The target is head completion nuclease.

Target sequence: MGSYKQGTYIPKNPGKYIGKKLPYYRSAWEYKFMQTVDENMAVIEWASEPISIPYFNPVTNKQSLYVPDFLMVYVDSKGNKHTEIVEIKPRKETFLEHAKTKQDKYRLAMNAAKWQAAAKFCSARGIRFRVINEDHIYRNPK

Starting minibinder sequence: DEDSVTDEDADDTLRAFLEAQARAQSIEDDGSPEGKAAVARVDRLYRRLLRLLGILRRKAEREAQ

This is the structural model for those sequences.
């Protein structure tokens, strides 16, 4: 389970990849997302770790930076372009979690702060921000 | 009163916030009245969560002294 769950993804369609560095996956779910957007003809551009978004970290009580997992641009069946920023998190880390310790709860609060800031950042720019899990990891453009 | 704030208050608020965020994400027309209300609820819960966590952090710091 160790090192094979991370590595550099080499795009099959490099013209679609607009990230500054080659995409690096740290989980099987990130790898599958990369494969999906790379191979899907409706996805015209994508990037790994595309931007830094400022947020207030409630655990450290300081301004910090959040780097979302992905950005993608796709064309729906009507020809309209959509830009999405995507964060991948396991379902149990986002929702009614087994957060019994203060550390678990602080991590969830930090994630909530990141995602609130990302939603505001994206909304101001006409970008959709989504947190997806293993059940939604292969969202196809509509 | 800050002394009355408990870990359960923050837990309840965090749960409500995550649920509200998921609901807001599920609304396709975010410009609709329903979409705007969902975002406003997310904002209210987020600000409440920050306040409660700040209170709990300060209480923990006092008890550690």

Every structure and binding outcome here is a computed prediction about the interface, and none has been checked by experiment.

## Candidate 1

Would one anticipate weaker predicted binding from changing the binder's R to M at position 15 and Q to M at position 21? Yes, weaker binding is predicted. Both changes make the first helix less polar, but neither design can be placed reliably on the target, so contacts cannot explain the loss. The starting design remains the running best.

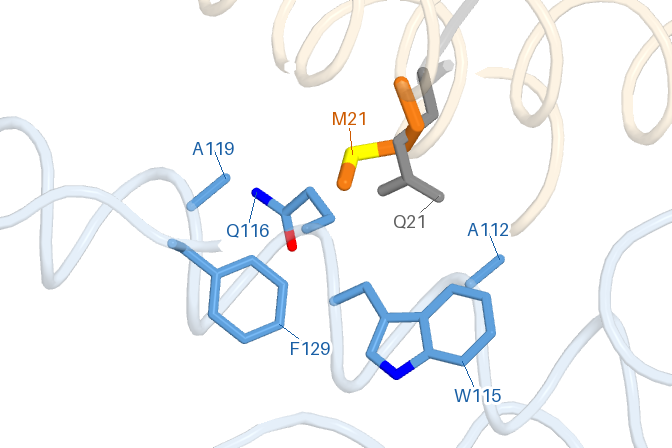
Q to M at position 21, with the old side chain gray, the new one orange, and target residues including A112, W115 and F129 blue. These views use one predicted model apiece and draw its polar contacts as dashes; some don't hold up in repeat predictions, and the text doesn't count them.

## Candidate 2

Is L to V at position 50 expected to enhance or reduce affinity? It is expected to do neither. This shortens a hydrophobic side chain in the second helix, but the binder's placement stays uncertain, and the change is set aside.

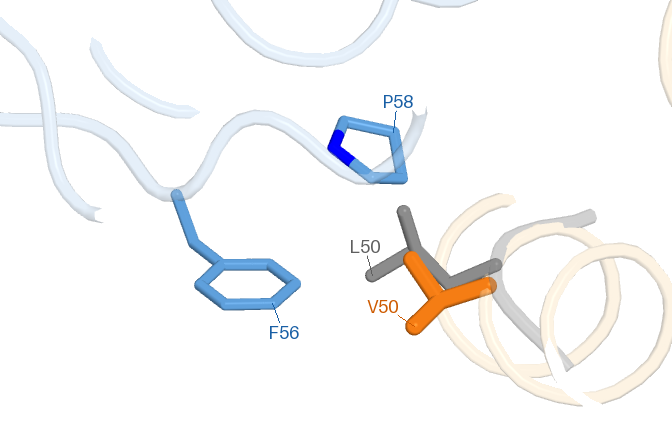
L to V at position 50, with target F56 and P58.

## Candidate 3

In your view, is D to Y at position 7 a gain or a loss for predicted binding? Seemingly a loss. An aromatic ring replaces a negative charge early in the first helix, and there is no dependable model of the complex to tell us why that fares worse.

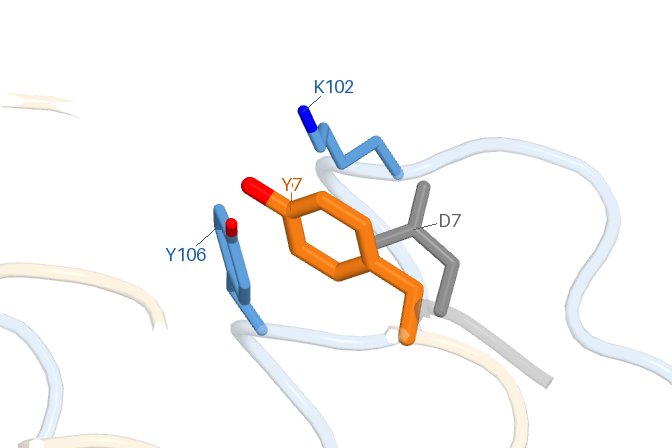
D to Y at position 7, with target K102 and Y106.

## Candidate 4

Would Q to A at position 25 be a step backward for this binder? Yes, predicted binding worsens. Alanine removes a hydrogen-bonding amide from the first helix, though we cannot assign it a partner while the binding arrangement is unresolved.

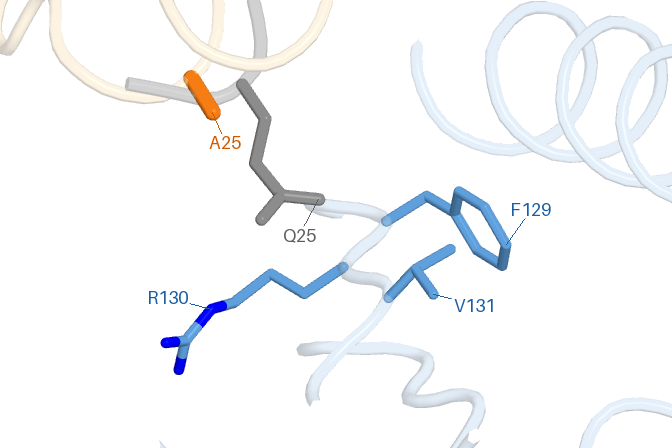
Q to A at position 25, with target F129, R130 and V131.

## Candidate 5

What's the verdict on L to A at position 18 with R to K at position 57? Unfavourable, with weaker binding predicted. The first helix loses hydrophobic bulk, and the second trades one positive side chain for another. With no trustworthy contacts, and both changes made together, the cause stays open.

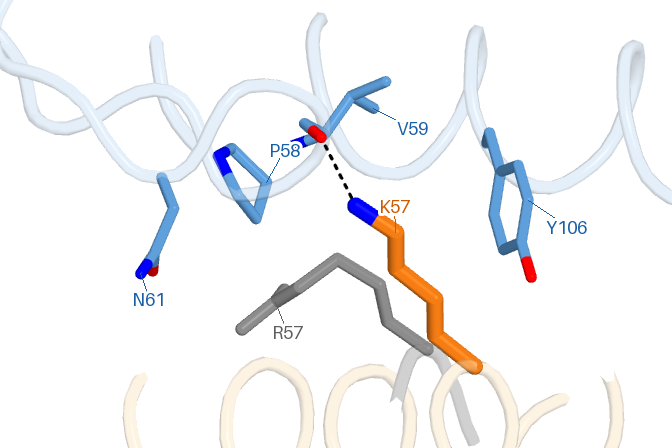
R to K at position 57, with target P58, V59, N61 and Y106.

## Candidate 6

Does pairing D to L at position 11 with D to R at position 43 hurt or help modelled binding? It is predicted to hurt. Each helix gives up a negative charge, but the binder still has no settled position from which to judge the effect. The starting design is still the running best.

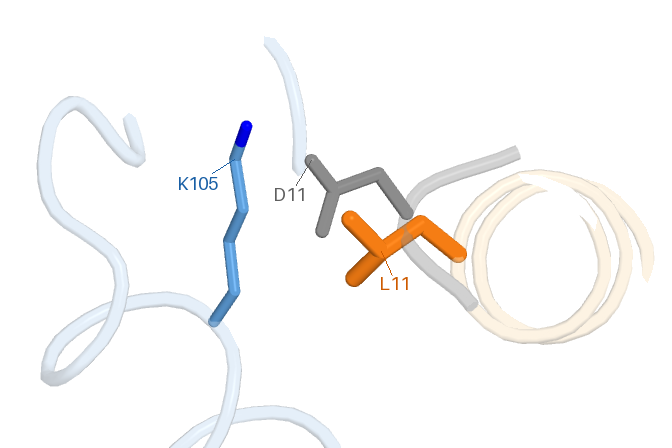
D to L at position 11, with target K105.

## Candidate 7

Is the variant with D to P at position 30 and Y to F at position 46 expected to bind less well than the running best? No; it is expected to bind far better. The binder now takes a well-defined place on the target. Its P30, in the loop between the helices, rests against target G126, I127 and R128, while its F46, in the second helix, lies on target A112, A113 and Q116.

Proline restricts a loop's motion, and phenylalanine suits a patch of alanines, so either could contribute. Both are carried forward in the new running best.

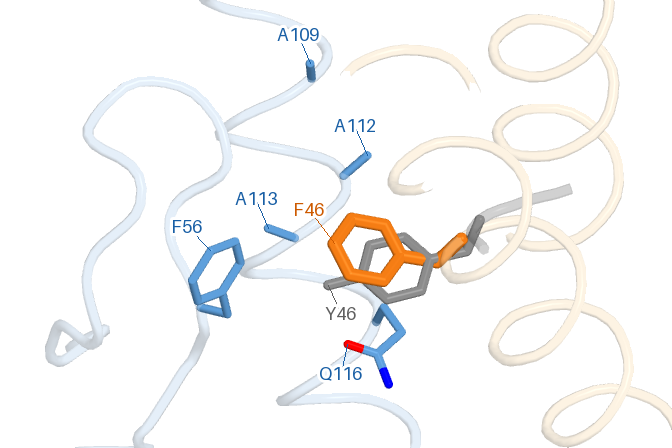
Y to F at position 46, with target residues including A112, A113 and Q116.

## Candidate 8

Is the reversal, F to Y at position 46, expected to raise or lower affinity? Neither; about the same affinity is expected. The ring keeps its contacts with target A112, A113 and Q116, and the hydroxyl adds a hydrogen bond to the backbone of target F56. Elsewhere, binder R47 comes close to the like charge of target K120.

Since either ring serves here, we can infer that the proline supplies most of the previous gain. The running best keeps F46.

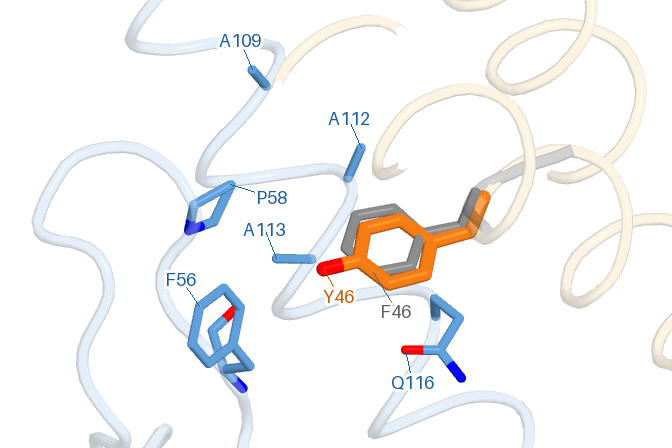
F to Y at position 46, with target residues including F56, A112, A113 and Q116.

## Candidate 9

Would you call L to V at position 50 a gain or a loss on this running best? Seemingly a gain in predicted binding. Leucine touches target F56 and P58, whereas valine touches only F56, and binder F46 now reaches P58. Binder R15 loses a salt bridge to target E97.

The smaller side chain may let the neighbouring ring settle in. The same change is neutral in candidate 2, perhaps because such adjustments matter only once the binder is seated. V50 joins the running best.

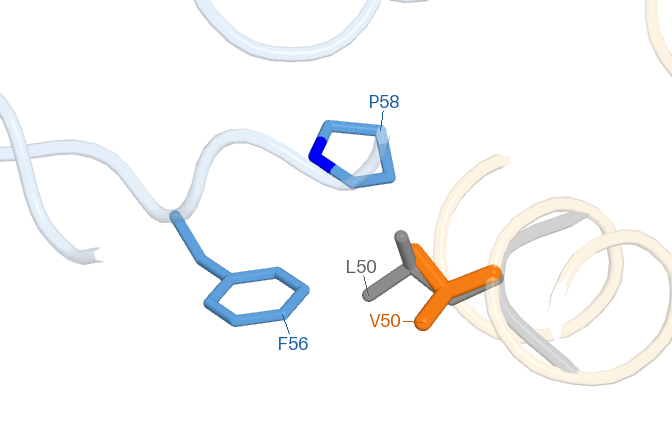
L to V at position 50, with target F56 and P58.

## Candidate 10

Would S to G at position 26, F to Y at position 46 and L to Y at position 53 together be a step backward? Yes, a large one for predicted binding. Position 26 only grazes target R128 either way. Binder Y46 adds its hydrogen bond to the backbone of target F56, and binder Y53 leans on target A109, where leucine brushes both P58 and A109.

These contacts do not explain so large a loss. Glycine may loosen the end of the first helix, but its effect is not isolated.

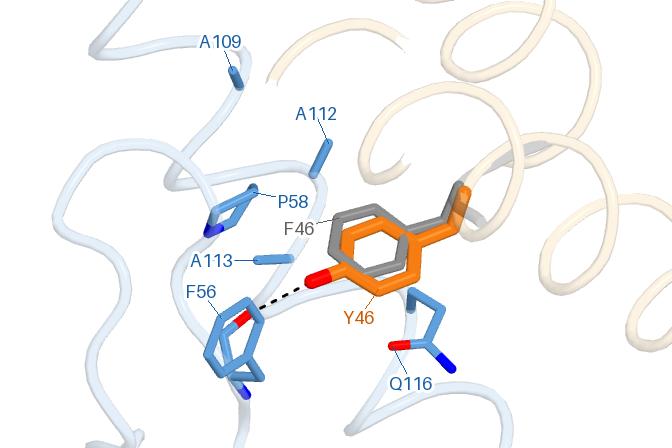
F to Y at position 46, with target residues including F56, P58 and Q116.

## Candidate 11

What's the verdict on Q to T at position 21? Very unfavourable, with much weaker binding predicted. Glutamine reaches from the first helix to target F129, while threonine makes no lasting contact. It is probably too short, and its branching near the backbone suits a helix less well. A new salt bridge between binder D7 and target K102 does not make up the difference.

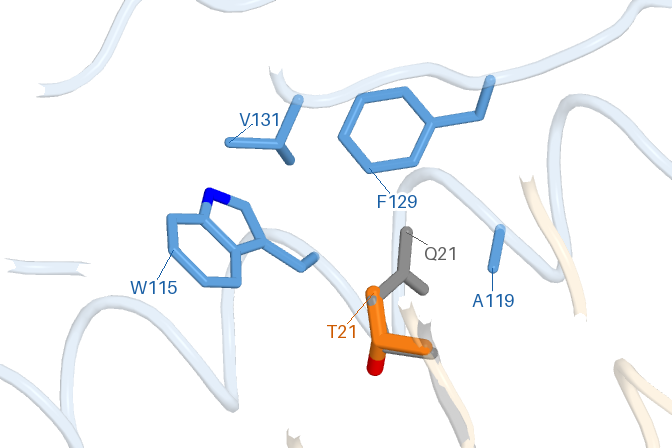
Q to T at position 21, with target W115, A119, F129 and V131.

## Candidate 12

Does Q to N at position 25 hurt or help? It hurts predicted binding badly. Glutamine lies along target R130 and V131 and hydrogen-bonds to the V131 backbone. Asparagine keeps the R130 contact and a backbone hydrogen bond with target R128, but loses V131. Binder L18 and Q21 also let go of target W115 and F129, respectively.

The amide is the same and the chain just one carbon shorter, so reach to this target strand appears to matter.

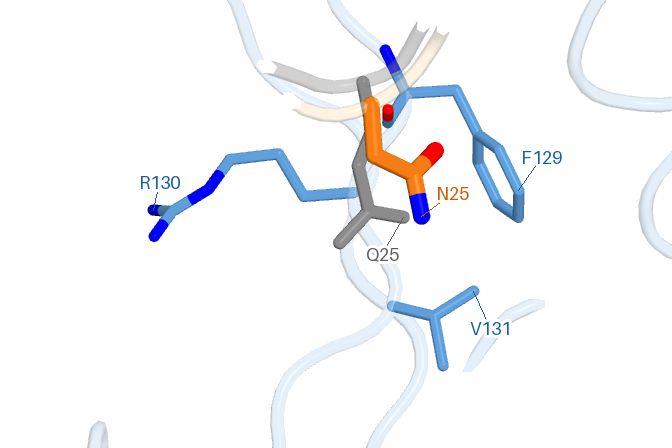
Q to N at position 25, with target F129, R130 and V131.

## Candidate 13

Would one anticipate poorer modelled binding from S to G at position 26 with F to Y at position 46? Yes, weaker binding is predicted. Position 26 still only skims target R128, while binder Y46 gains the bond to the backbone of target F56 and loses touch with target P58.

Tyrosine alone is neutral in candidate 8, which casts suspicion on glycine, although that comparison has leucine at position 50. The running best remains candidate 9.

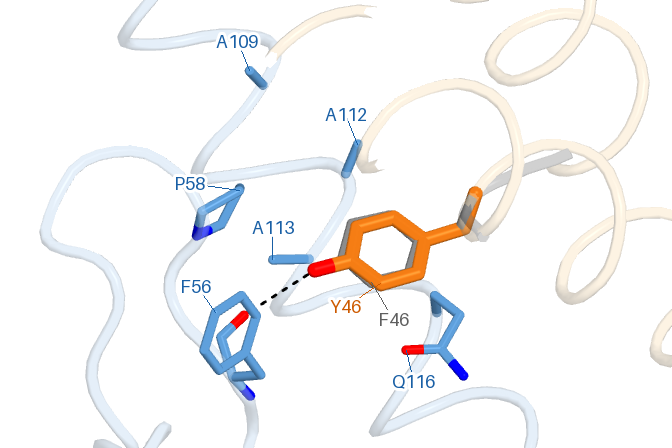
F to Y at position 46, with target residues including F56, P58 and A113.

## Candidate 14

Are F to L at position 17, A to R at position 22 and L to Y at position 53 together expected to enhance or reduce affinity? They are expected to enhance it. Where alanine has no stable partner, binder R22 reaches from the first helix to hydrogen-bond with the backbone of target T94 and lie against F95. Binder Y53 meets target P58 and A109 more fully than leucine does. Binder L17 keeps target A112 but gives up Q116.

Other contacts shift too: binder L14 gains target A109, binder Q21 moves from target F129 to A112, and binder L18 leaves target F95 and W115. Arginine's reach is a plausible benefit, but no single change can take the credit, and Y53 also appears in the much poorer candidate 10. All three enter the running best.

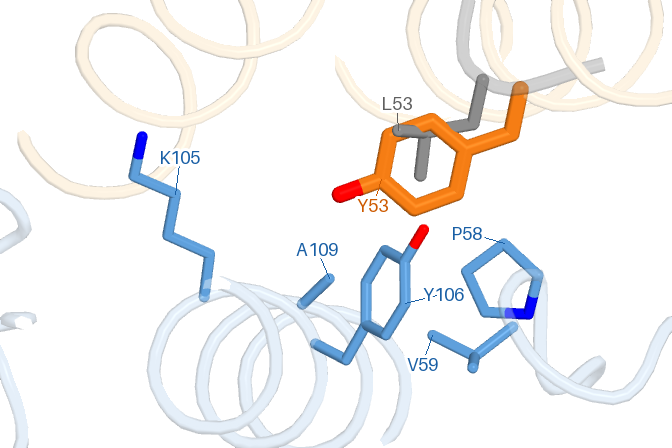
L to Y at position 53, with target residues including P58, V59 and A109.

## Candidate 15

Is R to K at position 22 a gain or a loss, would you say? By the prediction, a wash. Lysine keeps both the hydrogen bond to the backbone of target T94 and the contact with F95, suggesting that either long, positive side chain can do the job. R22 stays.

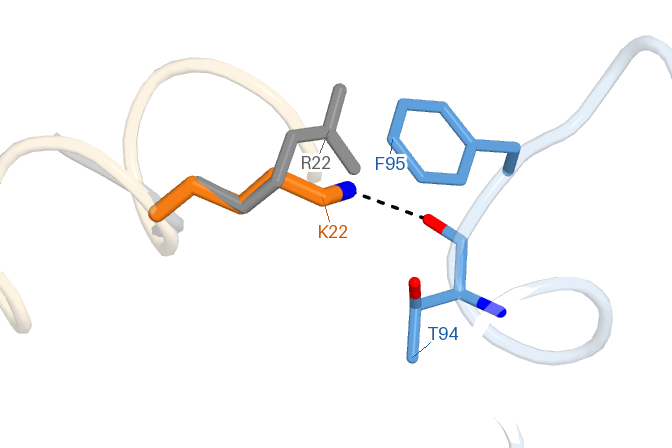
R to K at position 22, with target T94 and F95.

## Candidate 16

Would L to K at position 18, E to Q at position 28 and D to Y at position 43 set this binder back? Yes, predicted binding worsens sharply, and the binder no longer has a reliable placement. In the running best, L18 sits against target L108, the loop residue E28 just brushes target R128, and D43 forms a hydrogen bond with target Q116 and a salt bridge with target K120.

Putting a charge on a hydrophobic contact could be costly, as could replacing a paired acid with a bulky ring. We cannot separate the effects.

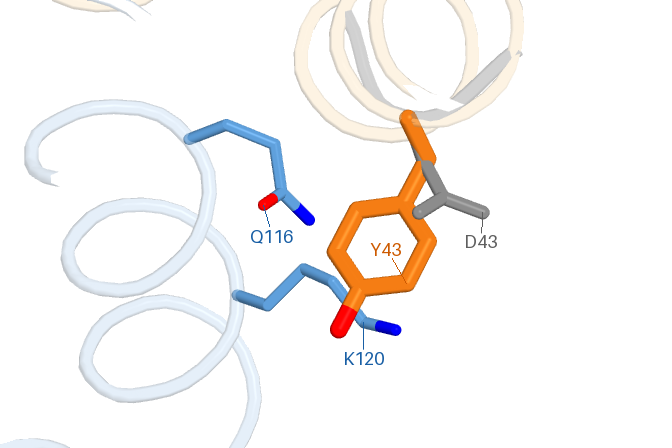
D to Y at position 43, with the variant laid onto the earlier design's pose beside target Q116 and K120.

## Candidate 17

What's the verdict on L to V at position 17, I to E at position 27 and D to N at position 43? Neutral: predicted binding is about unchanged. Binder V17 has only a faint hold on target A112, while E27 in the binder's loop turns a glancing contact with target R128 into a backbone hydrogen bond. Binder N43 keeps the bond to target Q116 but loses K120.

Elsewhere, binder Y53 gains target V59, and binder Q21 and V39 lose their packing against target A112 and K120, respectively. Gains and losses may cancel, and none of these changes is kept.

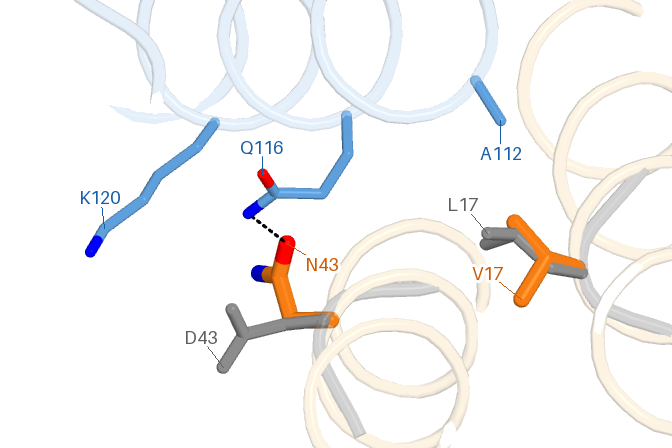
D to N at position 43 and L to V at position 17, with target A112, Q116 and K120.

## Candidate 18

Does D to L at position 7 with S to R at position 26 hurt or help? Neither, according to the prediction. Leucine gives up the salt bridge to target K102 and finds no replacement, while arginine, like serine, hardly meets target R128. That salt bridge seems dispensable in this combination, and the running best stands.

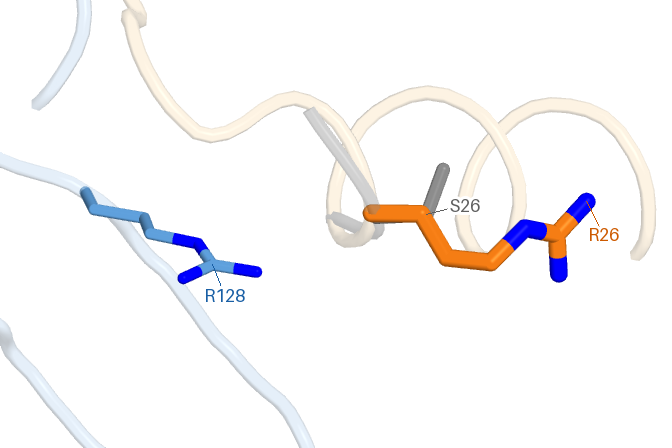
S to R at position 26, with target R128.

## What this target wants

The best design overall is candidate 14, predicted to bind far better than the start. It carries F to L at position 17, A to R at position 22, D to P at position 30, Y to F at position 46, L to V at position 50 and L to Y at position 53.

Final sequence: DEDSVTDEDADDTLRALLEAQRRAQSIEDPGSPEGKAAVARVDRLFRRLVRLYGILRRKAEREAQ

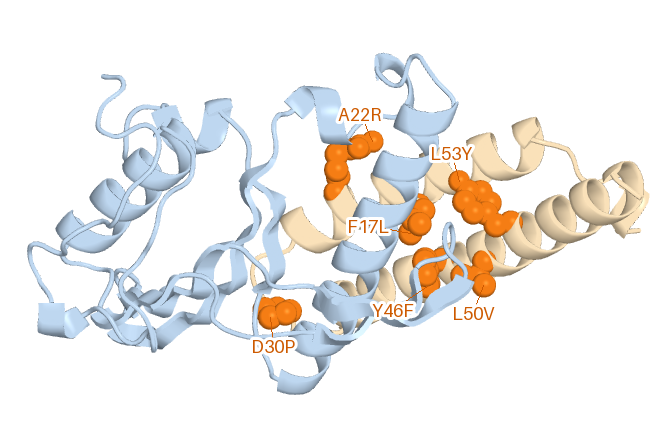
The whole final complex, with the target pale blue, the binder pale orange and the side chains that differ from the start as orange spheres.

The predictions favor proline at binder position 30, against the target's G126 to R128 stretch. In the first helix they favor reach: glutamine at 21, glutamine at 25 to bond with the backbone of target V131, and arginine or lysine at 22 beside target T94 and F95. Leucines at 14, 17 and 18 cover target A109, A112 and L108.

In the second helix, they favor an aromatic ring at 46 over target A113 and Q116, and a compact valine at 50 against target F56. Position 43 appears to suit a hydrogen-bonding partner for target Q116, while tyrosine at 53 is supported only in combination. The salt bridges from binder positions 7 and 43 can each be lost, alongside other changes, at little predicted cost.

The predictions argue against shortening either glutamine. Less certainly, because these changes come in groups, they also argue against glycine at 26, a positive charge at 18 and a bulky ring at 43.